Nanobody design against human PHLDB1

This site on pleckstrin homology-like domain family B member 1 (PHLDB1) posed a problem of mixed chemistry. Its strand and helices placed hydrophobic side chains among acidic and basic ones, so a binder had to cover nonpolar surface without leaving buried charges unpaired. All structures and binding outcomes described here were computed, and none was measured.

Target sequence: SKVCRGYLVKMGGKIKSWKKRWFVFDRLKRTLSYYVDKHETKLKGVIYFQAIEEVYYDHLRSAAKKRFFRFTMVTESPNPALTFCVKTHDRLYYMVAPSAEAMRIWMDVIVTGAE

Starting nanobody (VHH, 127 residues): EVQLVESGGGLVQPGGSLRLSCAASGFTFDDYYMSWVRQAPGKGLEWIGRIYSGGSTSYNPSLKSLVTISRDNSKNTLYLQMNSLRAEDTATYYCARELYWKRTDSSGKTTYYMDVWGQGTTVTVSS

This is the structural model for those sequences.
Amino acid sequence: SKVCRGYLVKMGGKIKSWKKRWFVFDRLKRTLSYYVDKHETKLKGVIYFQAIEEVYYDHLRSAAKKRFFRFTMVTESPNPALTFCVKTHDRLYYMVAPSAEAMRIWMDVIVTGAE
Amino acid sequence: EVQLVESGGGLVQPGGSLRLSCAASGFTFDDYYMSWVRQAPGKGLEWIGRIYSGGSTSYNPSLKSLVTISRDNSKNTLYLQMNSLRAEDTATYYCARELYWKRTDSSGKTTYYMDVWGQGTTVTVSS
């Protein structure tokens, strides 16, 4: 698919709380953008495909030898089993999908876009 | 105990086809990326391809026309379909579990993070 749209819950950048955002993956623009809501009128951020370095399931973090001590102060995900991470060169994004199937779809589109 | 067990190897004539299976146990199969890797006698490891947790695939360009990777999450099984086999496809074929996706570095070298491997199944292509 060239475009994928949907709500994900993400940890905020400035204020560290879990926020529902409308995500738009666009293969032609090579961006993963997120908005306040589905009307796409207030852009909150853009993740460029080229900036994406790693994509992984959060519940596999210890197996991937992530630096837990750097993240111990992050508010716990409301649903850790449905949380995945997208690491860029300057930020680690935590995203919670509405279902396991949605999580796998989002991770697949993001990884294949970033490749 | 985390295990991967390959099966389906054997002797096949040139031009033939073969489907290999990899049975997974001891972990949540659905959540992992899975790969096939082969090793011809006296040679190094050659990555064949990967299937992501959502079913998308990525292949070694030199083998793309030969192979198809699929998975059946309800059976915890990974598959490798091989067609139009040649003598140079003689190898031991391994399935492997990958931890996560990471971008290929700027030198063009690809680093694979595979933590669990099967024992392998041998395919011999000979007339």
């Amino acid at each position: 698919s060239k475009v994928c749209r949907g709500y994900l819950v993400k940890m905020g950048g400035k204020i560290k709380s879990w926020k529902k955002r409308w995500f738009v993956f666009d293969r032609l623009k090579r961006t993963l953008s997120y908005y306040v809501d589905k009307h796409e009128t207030k852009l909150k951020g853009v993740i460029y495909f080229q900036a994406i370095e790693e994509v992984y399931y959060d519940h596999l973090r210890s197996a991937a030898k992530k630096r837990f001590f750097r993240f111990t102060m992050v508010t716990e995900s409301p649903n850790p089993a449905l949380t995945f991470c997208v690491k860029t060169h300057d930020r680690l994004y935590y995203m919670v999908a509405p279902s396991a199937e949605a999580m796998r779809i989002w991770m697949d589109v993001i990884v294949t876009g970033a490749e | 105990e985390v295990q991967l067990v390959e099966s389906g190897g054997g002797l096949v004539q040139p031009g033939g086809s073969l489907r290999l299976s990899c049975a997974a146990s001891g972990f949540t199969f659905d959540d992992y990326y899975m790969s096939w890797v082969r090793q011809a006698p006296g040679k190094g490891l050659e990555w064949i391809g990967r299937i992501y947790s959502g079913g998308s695939t990525s292949y070694n360009p030199s083998l793309k026309s030969l192979v198809t990777i699929s998975r059946d999450n309800s059976k915890n099984t990974l598959y490798l379909q091989m067609n139009s086999l040649r003598a140079e496809d003689t190898a031991t074929y391994y399935c492997a579990r990958e931890l996560y996706w990471k971008r290929t570095d700027s030198s063009g070298k690809t680093t694979y993070y595979m933590d669990v491997w099967g024992q392998g199944t041998t395919v011999t292509v000979s007339s």

Residues were numbered sequentially along each chain, not by an antibody scheme. The starting design, which had no reliable binding pose, was the first baseline, meaning the best design so far.

1. The first mutation was p.Trp101Leu. Relative to the baseline, predicted affinity was neither raised nor lowered. Trading a large aromatic ring in CDR3 for a smaller aliphatic group still gave no dependable pose, and the starting design stayed.

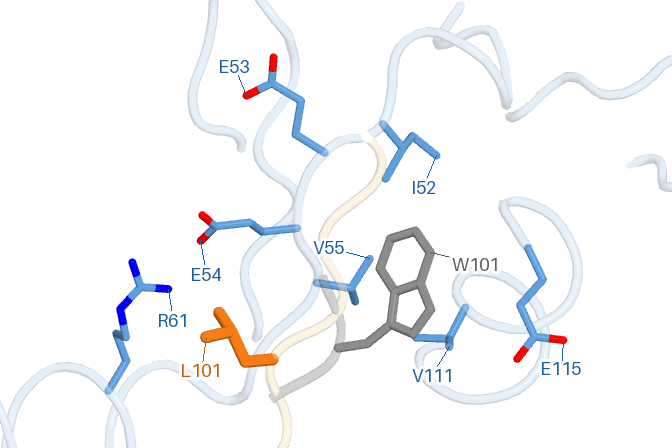
Close-up of p.Trp101Leu, with the old side chain gray, the new one orange and target residues, including Glu54, Val55 and Val111, blue. Here and below, any dashes link polar atoms that lie close in one sampled model; a bond that most other predictions lack is treated as absent in the text.

2. In silico, the affinity of p.Asp31Ser + p.Trp101Phe was on par with the poor baseline. Removing a CDR1 charge while shrinking the CDR3 ring left the binder without a defined position on the target. Neither mutation was kept.

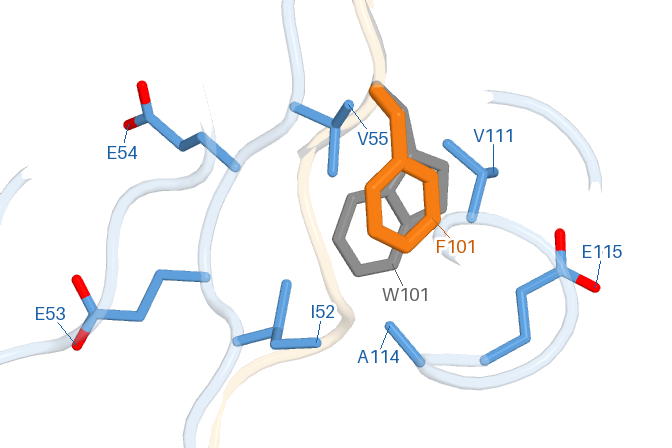
Close-up of p.Trp101Phe with target Glu54, Val111 and Glu115.

3. When p.Leu99Val + p.Tyr100Arg was made, predicted recognition of the target continued unaltered. A shorter hydrophobic side chain and an added positive charge in CDR3 yielded no trustworthy contacts, so the baseline stood.

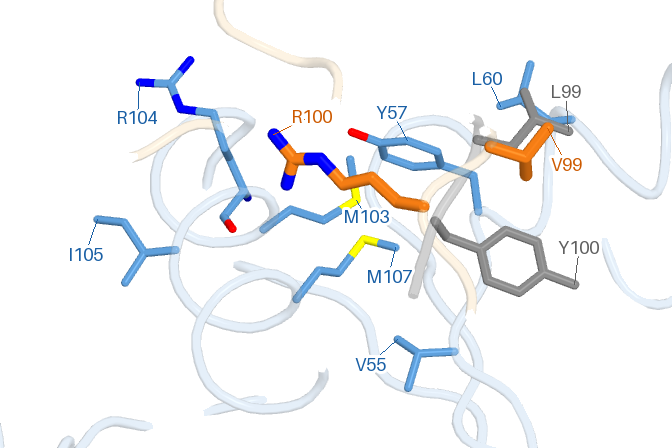
Close-up of p.Leu99Val + p.Tyr100Arg, the old binder overlaid on the new pose, with target Tyr57, Leu60 and Met107.

4. For p.Gly54Ala + p.Trp101Phe, the computed effect on binding was favorable. A defined pose emerged: Ala54 in CDR2 rested against Arg104 and Ile105 of a target helix, and its backbone hydrogen-bonded to target Asp108. Binder Phe101 lay against Glu54 on the target strand. Phenylalanine had not sufficed alongside a different mutation in step 2, and neither change was tested alone, so the credit belonged to the pair. This design became the baseline.

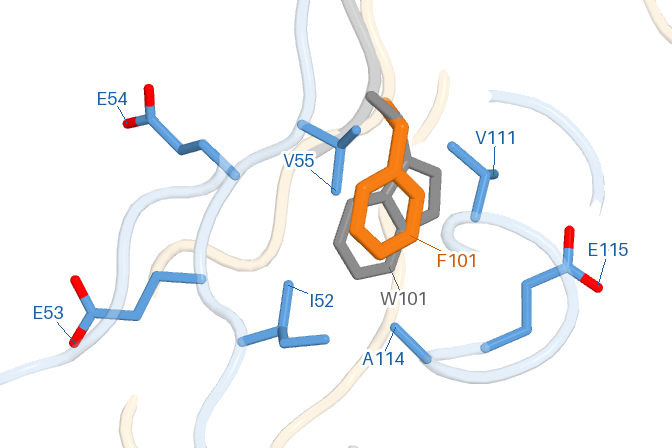
Close-up of p.Trp101Phe with target Glu53, Glu54 and Val55.

5. Once p.Ala54Tyr + p.Phe101Ile was made, the binder was predicted to grip the target more loosely than the baseline. No reliable pose remained, and the pair was dropped. Tyrosine may have been too bulky where alanine had met the target helix, although the CDR3 mutation could also have contributed.

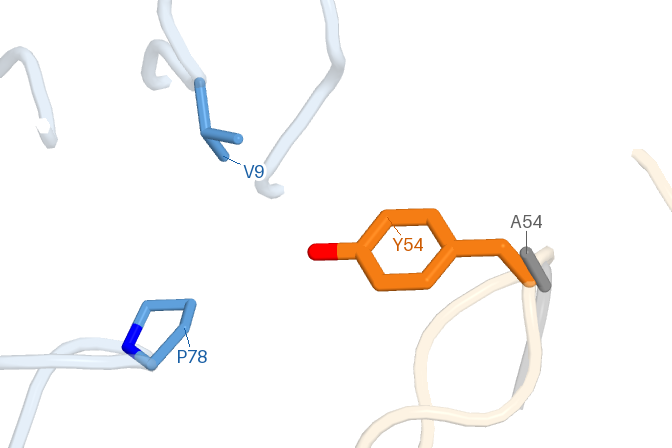
Close-up of p.Ala54Tyr, the old binder overlaid on the new pose, with target Val9 and Pro78.

6. With p.Ala54Gly + p.Leu99Val, modelled association probably deteriorated. The pose became uncertain, and the baseline was retained. Glycine lacked the methyl group that had sat by target Arg104 and Ile105, while binder Leu99 had made no consistent contact. Either lost packing or an indirect change in CDR3 shape could have been responsible.

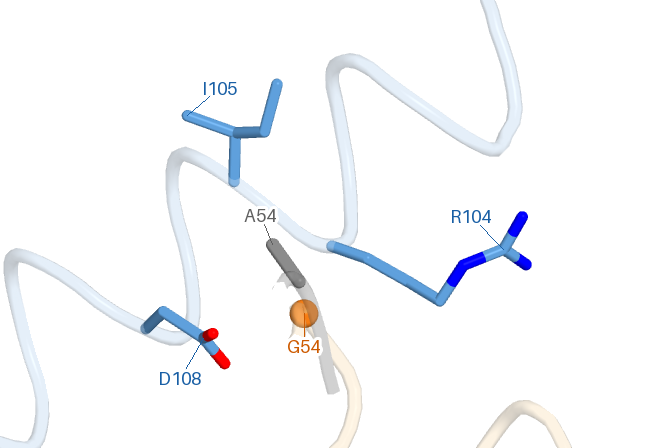
Close-up of p.Ala54Gly with target Arg104, Ile105 and Asp108.

7. Next came p.Ala54Gly + p.Tyr100Thr. Relative to the baseline, predicted affinity was lowered. The binder could no longer be placed reliably, and the pair was discarded. Its Tyr100 had only grazed target Arg61, so direct contact there explained little. The glycine was shared with step 6, but neither step isolated it.

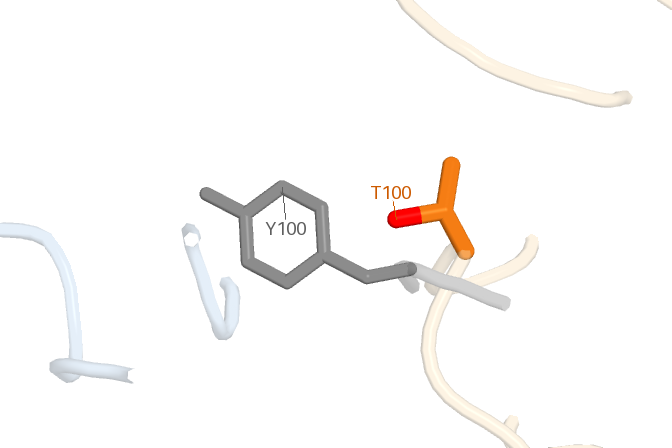
Close-up of p.Tyr100Thr, the old binder overlaid on the new pose, with no target residue near enough to draw.

8. In silico, the affinity of p.Tyr52Ile + p.Ser53Tyr declined relative to the baseline. In CDR2, Tyr52 had leaned on target Asp108 and Thr112 and hydrogen-bonded to target Glu115. Binder Ser53 had sat against target Arg104, bonding to target Tyr57 and, through its backbone, Asp108. Isoleucine removed a hydroxyl and tyrosine may have crowded a snug position, which could explain the loss of a defined pose. Both were dropped.

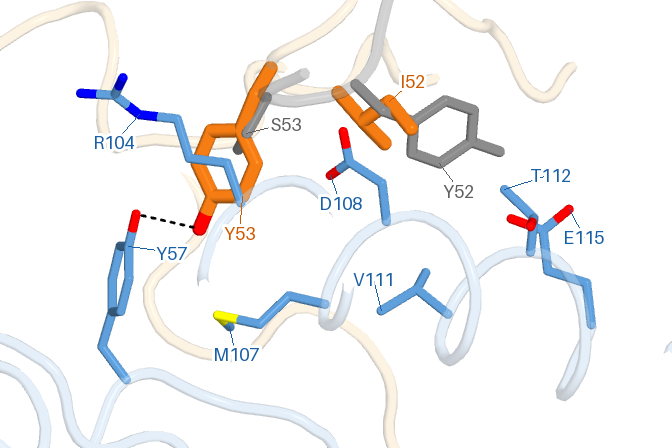
Close-up of p.Tyr52Ile + p.Ser53Tyr with target Tyr57, Arg104, Asp108 and Glu115.

9. When p.Ala54Gly + p.Lys102Val was made, predicted recognition improved slightly. Binder Gly54 gave up alanine's packing but kept the backbone hydrogen bond to target Asp108, which binder Gly55 now also made and Ser53 lost. Binder Tyr52 shifted its packing from target Asp108 to Val111. In CDR3, Val102 only brushed target Glu53 and Glu54, as lysine had, so its contacts did not explain the gain. The pair was carried forward, showing that alanine at binder position 54 was dispensable.

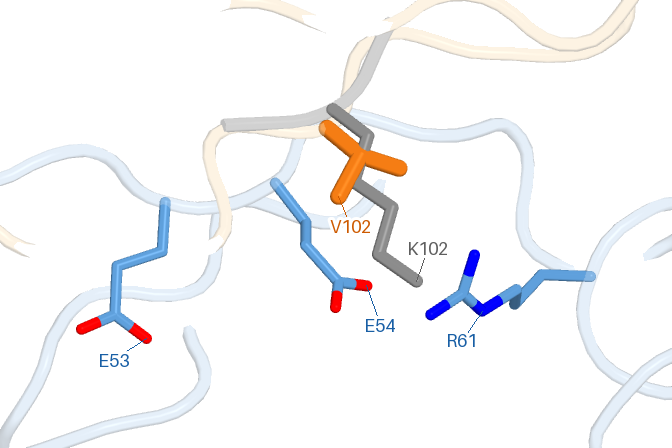
Close-up of p.Lys102Val with target Glu53, Glu54 and Arg61.

10. For p.Val102Lys + p.Asp105Ser + p.Ser106Pro, the computed effect on binding was unfavorable. These CDR3 positions had made marginal or no lasting contact, yet the pose became unreliable. Proline might have constrained the loop, or restoring lysine might have undone the previous gain. The baseline stayed.

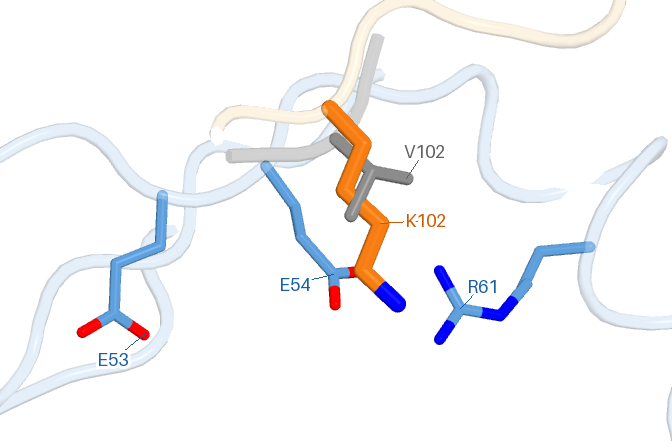
Close-up of p.Val102Lys with target Glu53, Glu54 and Arg61.

11. Once p.Tyr33Trp + p.Tyr100Thr + p.Val102Lys was made, the binder was predicted to grip slightly more tightly than the baseline. In CDR1, Tyr33 had packed only against target Val111. The larger Trp33 covered target Val55, Tyr57, Met107 and Val111 and hydrogen-bonded to Tyr57 and Asp108, its indole apparently suiting a nonpolar patch with a polar rim. Binder Thr100 kept tyrosine's contact with target Tyr56 and added a hydrogen bond to target Arg61, while binder Lys102 settled against target Glu54. All three were carried forward, their separate contributions unknown.

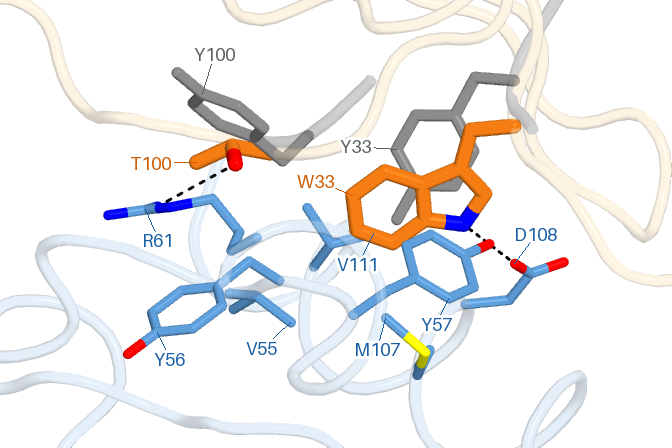
Close-up of p.Tyr33Trp + p.Tyr100Thr with target Tyr56, Tyr57, Arg61, Met107 and Val111.

12. With p.Ser53Thr + p.Arg103Lys, modelled association deteriorated. In CDR3, Arg103 had hydrogen-bonded to the backbone of target Phe49, Ile52 and Ala114 and paired its main chain with target Glu53. Lysine, lacking arginine's broad array of donors, merely skimmed target Glu53 and Glu54 in a shifted pose. That loss plausibly outweighed the hydrogen bond that binder Thr53 gained to target Tyr57, though threonine may have carried its own cost. Neither was kept.

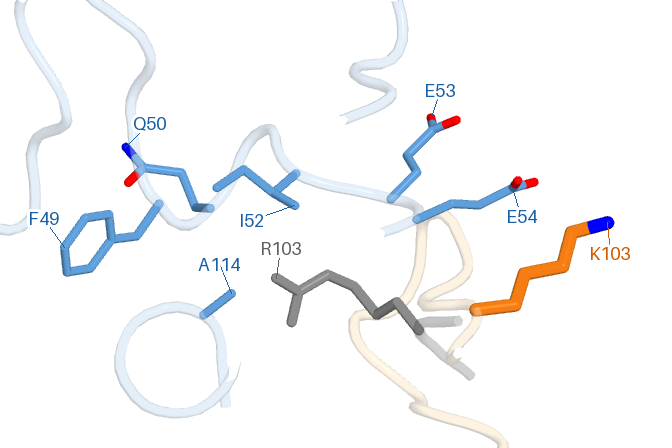
Close-up of p.Arg103Lys with target Phe49, Ile52, Glu53 and Ala114.

13. The next pair was p.Asp30Glu + p.Ser53Thr. Relative to the baseline, predicted affinity was probably lowered. The longer Glu30 in CDR1 formed a salt bridge with target Arg104, which aspartate had hardly reached, and binder Thr53 added a hydrogen bond to target Asp108. However, binder Trp33 lost a hydrogen bond to target Tyr57. These contacts did not clearly account for the result, and the baseline stood.

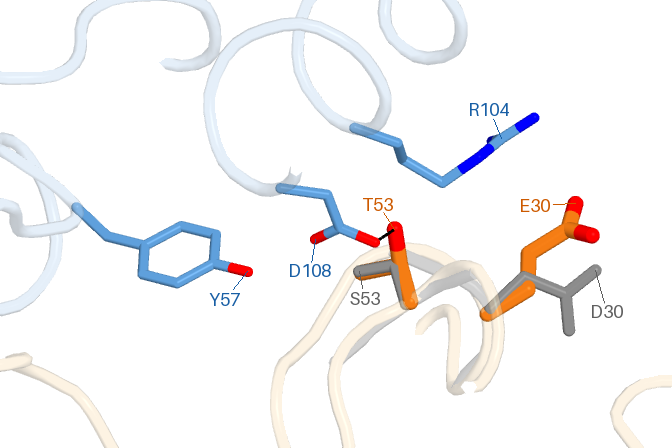
Close-up of p.Asp30Glu + p.Ser53Thr with target Tyr57, Arg104 and Asp108.

14. In silico, the affinity of p.Asp31Leu + p.Lys102Ile + p.Asp105Pro declined sharply. No credible pose survived, and the set was rejected. Leucine could not replace the salt bridge from binder Asp31 to target Arg104, and isoleucine removed a positive charge beside target Glu54. Lost charge pairing was a plausible cause, but so was a proline-induced change in CDR3.

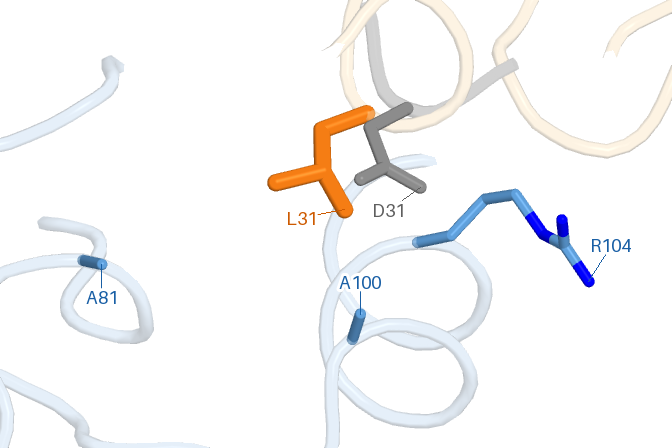
Close-up of p.Asp31Leu with target Ala81, Ala100 and Arg104.

15. When p.Phe101Val was made, predicted recognition improved. Binder Phe101 had lain against target Val111 and Glu115, with its backbone paired to target Val55. Valine instead met target Tyr56, and the pose shifted: binder Asp31 took over from Tyr32 in hydrogen-bonding to target His59, and binder Ser53 regained its bond to target Tyr57. The smaller, beta-branched residue may have let CDR3 lie more comfortably along the target strand. This mutation earned the gain alone and joined the baseline.

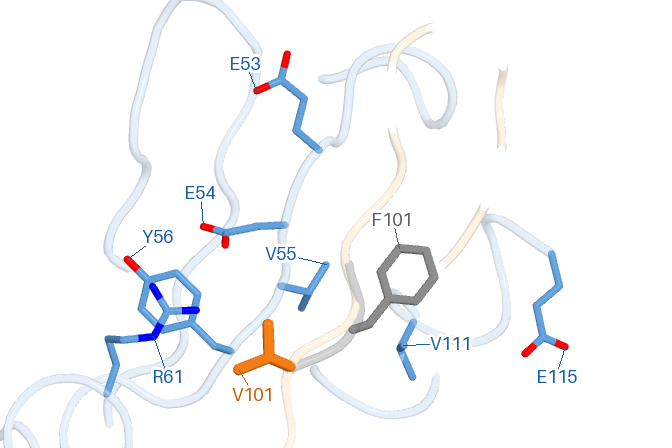
Close-up of p.Phe101Val with target Val55, Tyr56, Val111 and Glu115.

16. For p.Thr100Lys, the computed effect on binding was strongly unfavorable. Binder Thr100 had nestled against target Tyr57 and Leu60, and with lysine the pose was no longer defined. A long cationic side chain probably fitted poorly on this largely nonpolar spot near target Arg61. Threonine was retained.

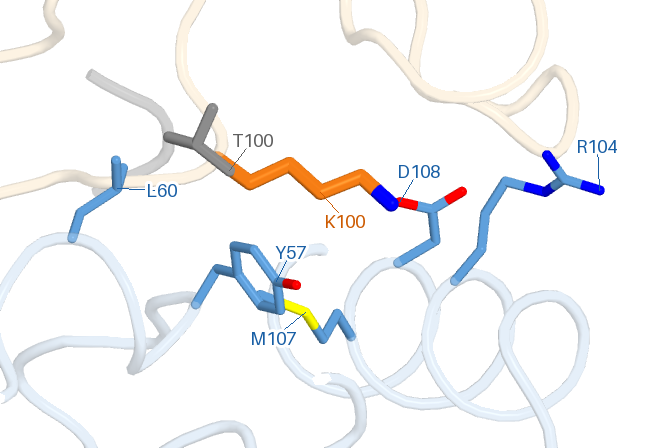
Close-up of p.Thr100Lys with target Tyr57, Leu60 and Arg104.

17. Once p.Leu99Ile + p.Val101Phe + p.Arg103Lys was made, the binder was predicted to grip more loosely than the baseline. The pose shifted, and binder Phe101 resumed its contacts with target Val55, Val111 and Glu115. Binder Lys103 bonded to the backbone of target Gln50 and Glu53 but lacked arginine's salt bridge to target Glu54. Unlike leucine, binder Ile99 engaged target Tyr57, Leu60 and Arg61, yet this did not compensate. The result agreed with steps 12 and 15 without isolating a cause, and the set was dropped.

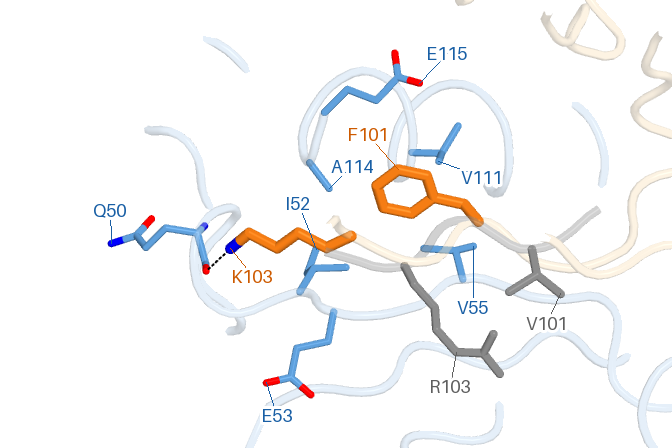
Close-up of p.Val101Phe + p.Arg103Lys with target Gln50, Glu53, Val55 and Val111.

18. With p.Gly54Arg + p.Leu99Ile + p.Asp105Pro, modelled association deteriorated greatly. The binder had no dependable pose, and the baseline stayed. Its Gly54 had bonded to target Asp108, where arginine may have been too large or repelled by target Arg104. Binder Leu99 and Asp105 had lacked stable contacts, but their replacements could have distorted CDR3.

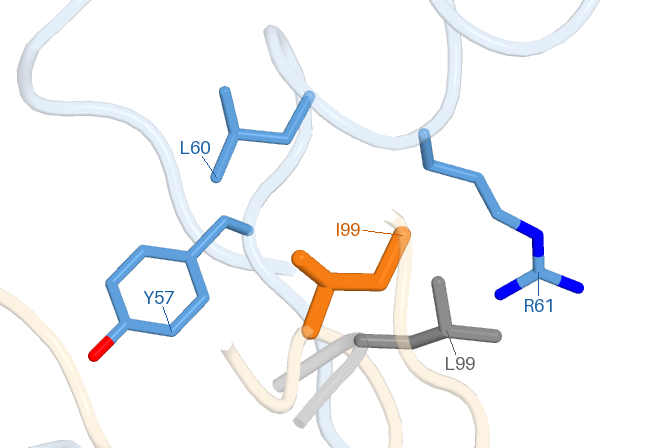
Close-up of p.Leu99Ile with target Tyr57, Leu60 and Arg61.

The best design came from step 15 and differed from the start by p.Tyr33Trp + p.Tyr100Thr + p.Trp101Val. It was predicted to bind far better than the starting nanobody, although its modelled interface remained weak.

Final sequence: EVQLVESGGGLVQPGGSLRLSCAASGFTFDDYWMSWVRQAPGKGLEWIGRIYSGGSTSYNPSLKSLVTISRDNSKNTLYLQMNSLRAEDTATYYCARELTVKRTDSSGKTTYYMDVWGQGTTVTVSS

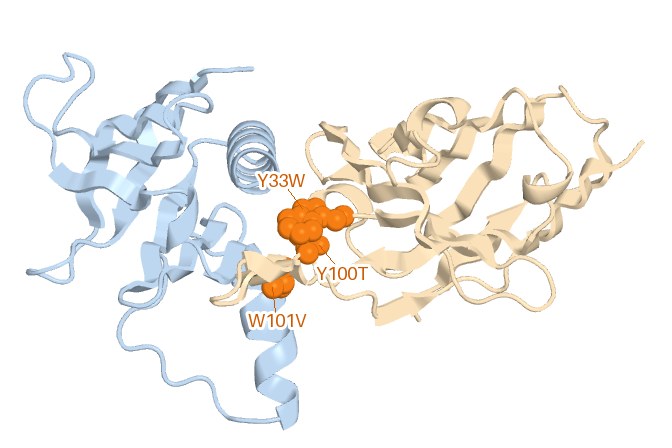
The final complex, with the target pale blue, the binder pale orange and side chains that differ from the start as orange spheres.

In CDR1, the predictions favored aspartates at positions 30 and 31 to pair with target Arg104, and a large aromatic at 33 over target Met107 and Val111. In CDR2, they favored Tyr52 reaching target Val111, Thr112 and Glu115, followed by small residues at 53 to 56 that let the backbone approach target Asp108. In CDR3, they favored compact Thr100 and Val101 against target Tyr56, Tyr57 and Leu60, with binder Arg103 pairing with target Glu54. The main chain of binder Lys102 and Thr104 bonded along the target strand.

The clearest thing to avoid was lysine at binder position 100, and phenylalanine at 101 fared worse than valine. The predictions also disfavored binders with larger residues at 53, bulky ones at 54, leucine at 31, lysine at 103, or proline at 105 or 106, although these were tested only alongside other mutations.